The target is Protein S100 from Percomorphaceae: MSELQTAMNTLLKVFHSYSGKEGDKFKLNKSELKKLLTTELEIVGKNGNVERLMQDLDLDKDGEVDFQEYVNFVATVTMMMDEFFQRNK

The starting antibody Fv, numbered sequentially along each chain, is: VH: EVQLVESGGGLVQPGGSLRLSCAASEFTISDYAMSWVRQAPGKGLEWVSVILNEYLSFYADSVKGRFTISRDSSKNTLYLQMNSLRAEDTAVYYCARDEGGAGAKYWGQGTLVTVSS VL: DIQMTQPPSPLFASVGDRVTITCRASQSIRDSLAWYQQKPGKAPKLLIYKASNLQSGVPSRFSGSGSETEFTLTISSLQPDDFATYYCQQVYLLPLTFGQGTKVEIK

The predicted pose of the binder on its target:
Amino acid sequence: MSELQTAMNTLLKVFHSYSGKEGDKFKLNKSELKKLLTTELEIVGKNGNVERLMQDLDLDKDGEVDFQEYVNFVATVTMMMDEFFQRNK
Amino acid sequence: EVQLVESGGGLVQPGGSLRLSCAASEFTISDYAMSWVRQAPGKGLEWVSVILNEYLSFYADSVKGRFTISRDSSKNTLYLQMNSLRAEDTAVYYCARDEGGAGAKYWGQGTLVTVSS
Amino acid sequence: DIQMTQPPSPLFASVGDRVTITCRASQSIRDSLAWYQQKPGKAPKLLIYKASNLQSGVPSRFSGSGSETEFTLTISSLQPDDFATYYCQQVYLLPLTFGQGTKVEIK
Repeated sequence: MSELQTAMNTLLKVFHSYSGKEGDKFKLNKSELKKLLTTELEIVGKNGNVERLMQDLDLDKDGEVDFQEYVNFVATVTMMMDEFFQRNK
Repeated sequence: EVQLVESGGGLVQPGGSLRLSCAASEFTISDYAMSWVRQAPGKGLEWVSVILNEYLSFYADSVKGRFTISRDSSKNTLYLQMNSLRAEDTAVYYCARDEGGAGAKYWGQGTLVTVSS
Repeated sequence: DIQMTQPPSPLFASVGDRVTITCRASQSIRDSLAWYQQKPGKAPKLLIYKASNLQSGVPSRFSGSGSETEFTLTISSLQPDDFATYYCQQVYLLPLTFGQGTKVEIK
């Protein structure tokens, strides 16, 4: 597989390894999202960070994050990383 | 003037823990990306960690799972929690206000961490 | 990981010399390179970012050039204050990596 195909396969694998443990097997609830974020992105679990992020990502307000919302989040994070690296002022 | 002051370094045994602090003045620490960079005695610079915002932090592989970068806006202070310390973690630790592609413009004086039996 | 290689230390020079320090990346980093100066017992000081942009307050005798994999820091006329160790750093991909440093010493 190419590097890009490997990256896409990893995105799928990571999402599904956390989804479906409780309730909807194709969505991330708050607990599953928290585990994903703290394990895979090492986000410091200070009060409110995960809750704030869940609110920002849950576009349809159903209390869970589907695969589309997860991919949008990853793209947003990657763009923030790129902005940091491309900063020239 | 912008100042960064590290503290909390010292002598610690392997397997021990230590928390470094970096107090910021003349700017709000939560408005900027912040980094830790270390330098073993007589050696070069090694990037350790960066915190970009409230939920996005990255680590060198050599410290991943053992070190945690964080900050407290009420104290205007950056932290590095270091667990499961090893001899190879012995270094002067610098904090820096990191502008990414525009470079790390402001640095603290460094704090020495010695990990030795 | 992207490895950054600098020439062996030390580099011996006299006041007034034109000094060039090279830095090579193990893969293309475009122009995403910073140069730092460090004196004993002091924190690093940013000199150059994005390969060629001079940081505010840095003397104009310092300049940077290069792209992709090969980069150069030039001191046009070495001053006594310029005896120090110089590090390059790639700021292209994680993990961020420094070169091992090039120490400029008096001849």

Every structure and effect described here is a prediction, and none rests on a binding measurement.

What does H:E99D/H:G101D do to the starting design?

The pair is predicted to be tolerated, with no real change. (H: and L: mark the binder's heavy and light chains; target residues have no prefix.) In CDR-H3, H:D99 stays peripheral, like the glutamate before it, and the backbone hydrogen bond of H:101 moves from F84 to F85. H:Y55 gains a hydrogen bond to D56 while H:A102 loses one to R87, which may even out. The starting design remains the template, the best so far and the base for further mutations.

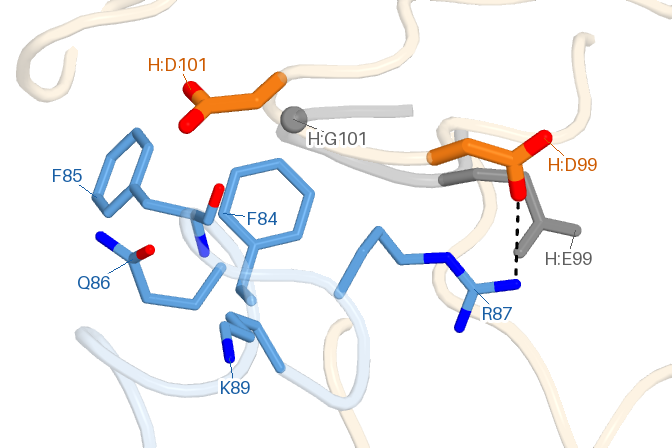
H:G101D/H:E99D near F84, F85 and R87, with old side chains gray, new ones orange and target residues blue. Throughout, dashed lines are the polar contacts of just the one model drawn; the description keeps to bonds found in a majority of the models.

How does H:F58V/H:D98L/H:E99L fare?

This design is predicted to be damaging. H:F58 rests against M81, whereas the smaller valine only grazes E42, although H:L56 picks up M81. H:L98 meets F84 as the aspartate does, H:L99 stays marginal, and H:A102 loses its backbone bond to R87. Either the missing ring or the missing bond could be responsible.

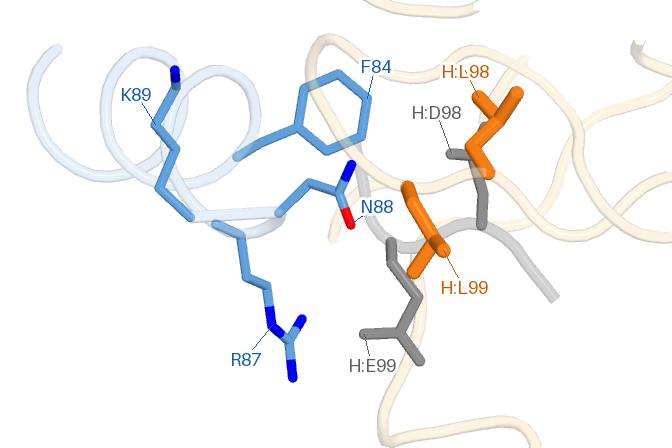
H:E99L/H:D98L beside F84, R87, N88 and K89.

What comes of H:G101D/H:A102T/L:V91N?

The three are predicted to be tolerated but bring no gain, so the template stays. H:D101 bonds to the backbone of F85 instead of F84 and leans on F85, from which L:N91 and L:L96 withdraw. H:T102 gives up alanine's hold on R87, N88 and K89. New contacts from H:Y55 to R52 and D56 may compensate.

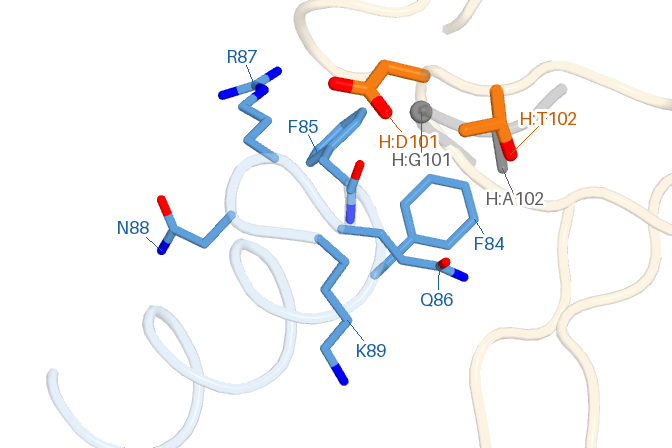
H:G101D/H:A102T along the target stretch from F84 to K89.

What happens with H:S57A/H:Y59R in CDR-H2?

This pair is predicted to be advantageous and enters the template. Where serine only skims L41, H:A57 forms a backbone hydrogen bond with E42. H:R59 keeps tyrosine's packing against E42 and adds a hydrogen bond and a salt bridge, its positive charge complementing the glutamate. Nearby, H:I51 and the H:Y55 backbone engage V44. A closer fit along this target loop probably explains the gain, though neither mutation is tested alone.

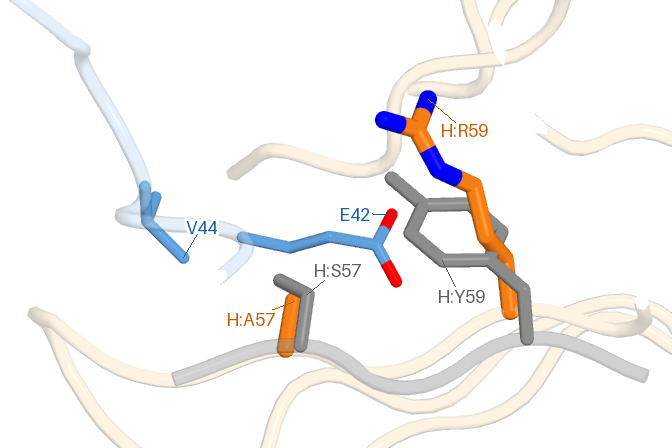
H:Y59R/H:S57A with E42 and V44.

How does this template respond to H:G100R/H:G101S?

The change is predicted to be damaging. Arginine reaches much farther than glycine, bonding to the E83 backbone and lying against F84, F85 and Q86. However, H:S101 lacks the backbone bond that H:G101 makes to F85 in this template, and H:L52 leaves M81. The glycines may allow a loop shape that is worth more than the added contacts.

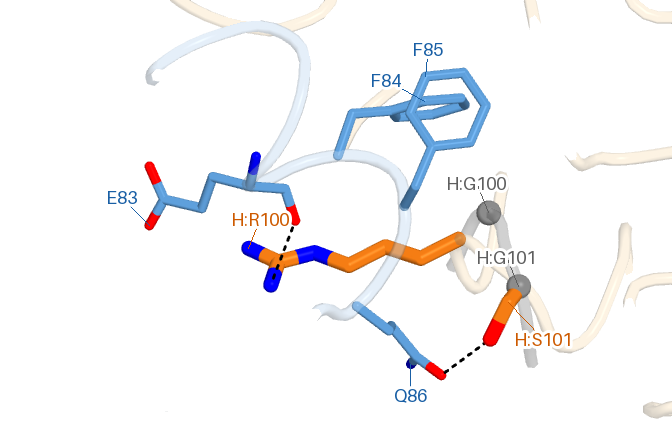
H:G100R/H:G101S beside E83, F84, F85 and Q86.

What about H:L52F/L:Y92M?

These mutations are predicted to be damaging. H:L52 spans M81 and F84, but phenylalanine keeps only F84. L:M92 loses tyrosine's packing and hydrogen bond with R87. H:V50, H:I51 and H:E54 also lose contacts, suggesting that the bulkier ring displaces CDR-H2.

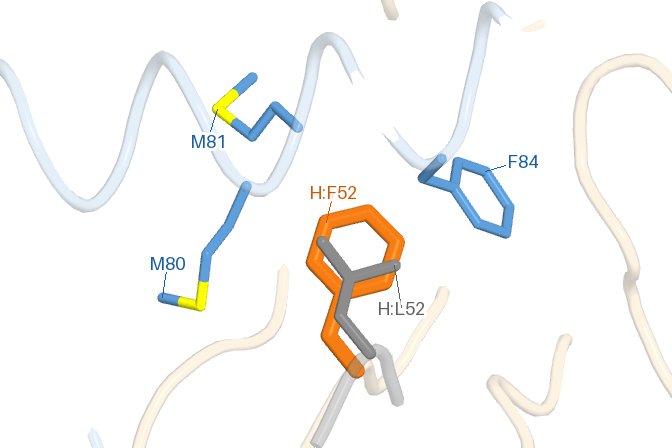
H:L52F with M80, M81 and F84.

Where does H:F58L/H:G101R/L:V91D lead?

The combination is predicted to be damaging. H:R101 preserves the backbone bond to F85 and adds packing there, while L:D91, like valine, hardly reaches F85. H:L58 retains little of phenylalanine's contact with M81. That loss, or a charge placed near the nonpolar F85, may account for the decline.

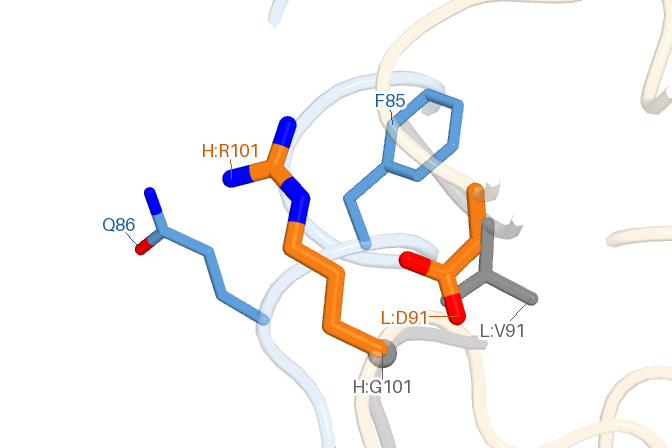
H:G101R/L:V91D near F85 and Q86.

What is the effect of H:F58S/H:R59Y/H:D98F?

It is predicted to be damaging. Returning to tyrosine at H:59 keeps the packing and hydrogen bond with E42 but removes the salt bridge, and H:S58 no longer reaches M81. H:F98 touches F84, as aspartate already does. The lost charge pair and the lost aromatic contact are both plausible causes.

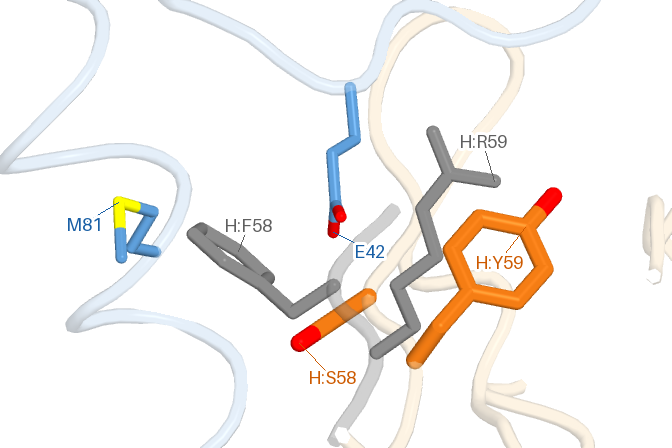
H:R59Y/H:F58S with E42 and M81.

How does H:F58N/H:D98F/H:E99D compare with the template?

It is predicted to be tolerated, coming out about level, and is not carried forward. H:N58 gives up M81, H:F98 stays on F84, and H:D99 remains at the fringe. H:V50, H:L52 and H:G101 lose contacts too, and H:E54 approaches the like-charged D56. The contacts do not explain why this design holds up.

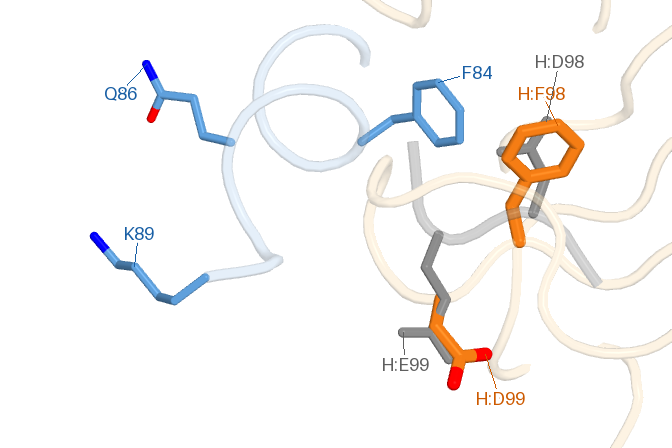
H:E99D/H:D98F near F84, Q86 and K89.

What follows from H:L52F/H:G101D/L:Y92N?

This set is predicted to be severely damaging. H:F52 trades M81 for F85, H:D101 loses the backbone bond to F85, and L:N92 largely releases R87. Other packing on M80 and F84 disappears as well. Since H:G101D is tolerated in earlier designs, the harm may come from its companions or from the combination.

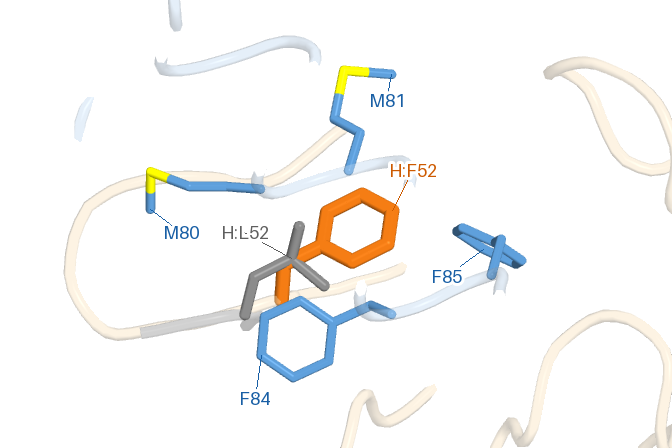
H:L52F among M80, M81, F84 and F85.

And H:G100Y/L:L96I?

The pair is predicted to be damaging. Despite its size, H:Y100 only brushes the stretch from E83 to R87, and L:I96 sits against F85 where leucine meets F84. H:E54 gains a salt bridge to R52, but H:G101 loses its bond to F85, again hinting that the loop prefers glycine at H:100.

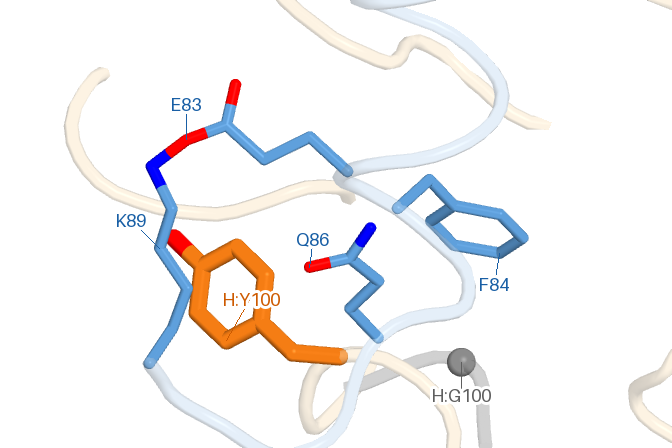
H:G100Y near E83, F84, Q86 and K89.

What does H:F58I/H:G100D bring?

The result is predicted to be damaging. Unlike glycine, H:D100 forms a salt bridge with R87 and a hydrogen bond with N88. Meanwhile H:I58 scarcely reaches M81, H:V50 and H:L56 lose F84 and M80 respectively, and the bond from H:G101 to F85 goes. Polar gains at the target's tail apparently cannot repay these losses on its helix.

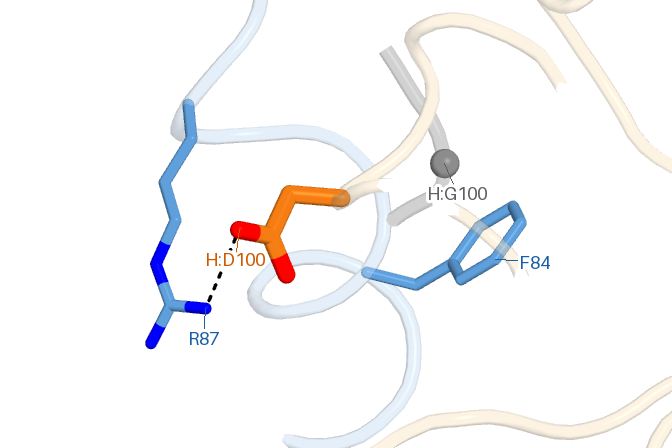
H:G100D with F84 and R87.

How does H:A57I/H:D98I turn out?

These mutations are predicted to be damaging. H:I98 maintains contact with F84, but H:I57 loses alanine's backbone bond to E42, and both H:I51 and H:Y55 let go of V44. A bulky, branched side chain at H:57 probably keeps the two backbones from lying close together.

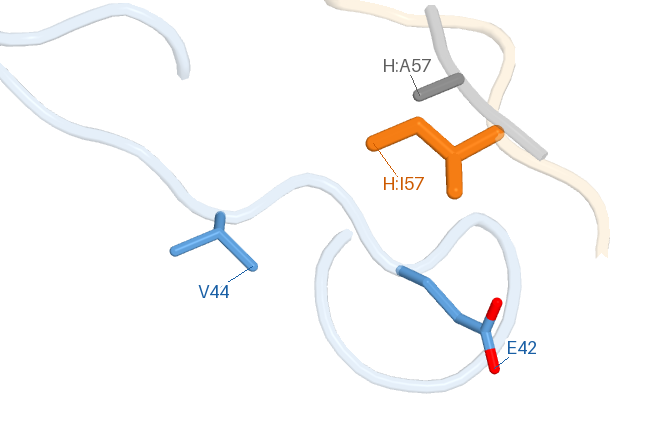
H:A57I beside E42 and V44.

What if the mutations are H:A57I/H:G100R/L:V91N?

Together they are predicted to be severely damaging. H:I57 again forfeits the E42 bond, and H:I51 loses V44. H:R100 and L:N91 make only glancing contacts, like the residues they replace, while H:G101 loses its bond to F85. Disturbing CDR-H2 and CDR-H3 at once may explain the size of the drop.

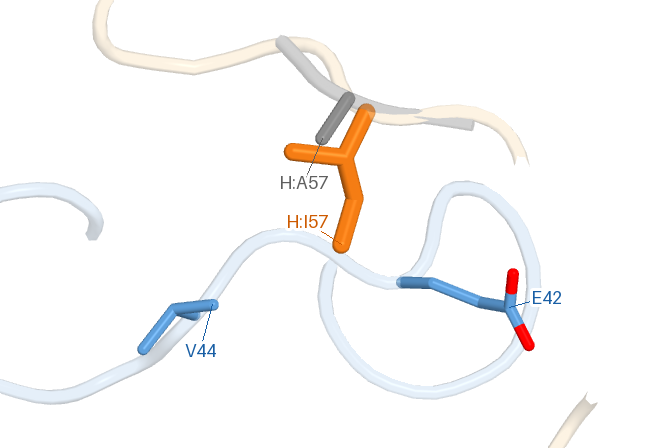
H:A57I in this design, with E42 and V44.

What does H:Y55W/L:V91S/L:L94F do?

This design is predicted to be strongly advantageous and becomes the template. Tyrosine at H:55 lies against R52 and L53, whereas tryptophan reaches I43, L53, F73, V77 and M80 while keeping the backbone bond to V44. L:F94 extends leucine's contact with F85 to M81 and F84, and L:S91 stays marginal. The larger aromatic groups seem to cover this hydrophobic surface more fully, although the contributions of the three mutations cannot be separated.

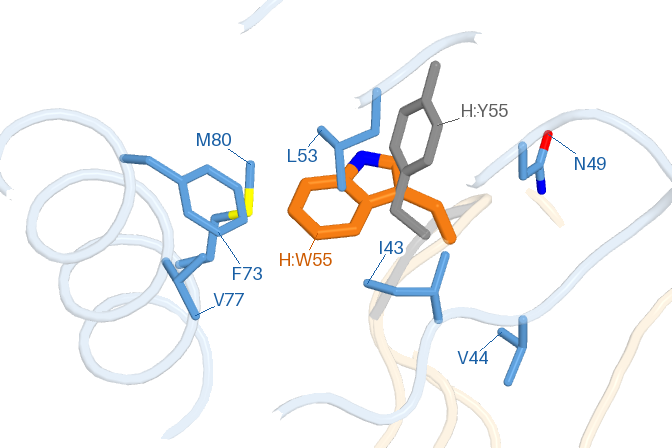
H:Y55W among I43, V44, L53, F73, V77 and M80.

How does that template take H:L52W/H:E99W/L:Y49H?

The set is predicted to be damaging and is not kept. H:W52 adds packing and a hydrogen bond at M80 to leucine's F84 contact, H:W99 settles on F84, which glutamate only skims, and L:H49 loses a faint contact with N88. Yet H:W55 and H:L56 both lose V77, and H:E54 loses its bond to N49. Extra bulk at H:52 may again push its neighbors out of place.

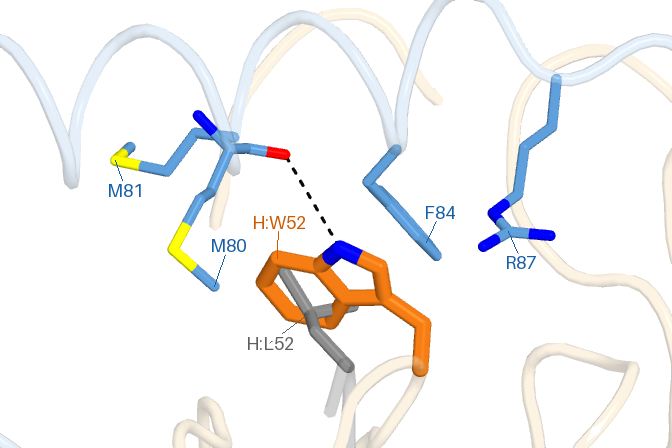
H:L52W with M80, M81, F84 and R87.

Which design comes out best overall?

It carries H:Y55W/H:S57A/H:Y59R/L:V91S/L:L94F, a set predicted to be strongly advantageous relative to the start, and its interface is modelled with confidence: VH: EVQLVESGGGLVQPGGSLRLSCAASEFTISDYAMSWVRQAPGKGLEWVSVILNEWLAFRADSVKGRFTISRDSSKNTLYLQMNSLRAEDTAVYYCARDEGGAGAKYWGQGTLVTVSS VL: DIQMTQPPSPLFASVGDRVTITCRASQSIRDSLAWYQQKPGKAPKLLIYKASNLQSGVPSRFSGSGSETEFTLTISSLQPDDFATYYCQQSYLFPLTFGQGTKVEIK

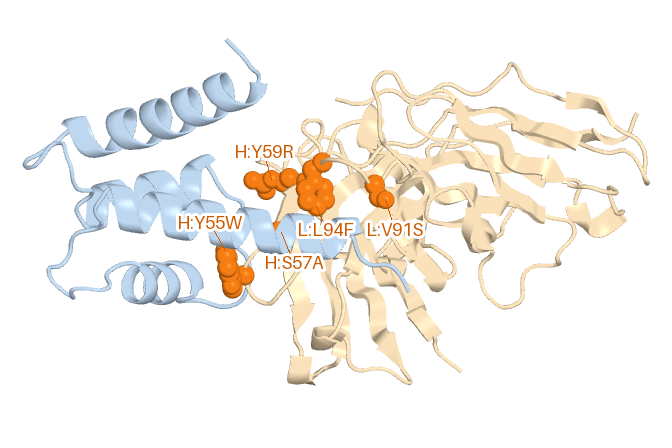
The final complex, with the target pale blue, the binder pale orange and the side chains that differ from the start as orange spheres.

What does this target want from a binder?

The predictions favor aromatic and aliphatic cover for its hydrophobic helices: tryptophan at H:55 against L53, F73, V77 and M80, leucine at H:56 beside it, and phenylalanine at L:94 across M81, F84 and F85. Along the loop from E42 to V44 they favor close backbone pairing, with a small alanine at H:57 and a positive arginine at H:59 facing E42. H:F58 on M81 is the safer choice, as only one design that replaces it holds level. In CDR-H3, glycine is favored at H:100, next to the backbone bonds that H:G101 and H:A102 make with F84 and R87.

The predictions disfavor designs with an aromatic ring in place of H:L52, isoleucine at H:57, or a charged or bulky residue at H:100, and hydrophobic replacements for H:D98 show no benefit. All these preferences are inferred from mutations made in groups. Across them, new contacts tend not to help when they come at the expense of the packing and backbone bonds of CDR-H2.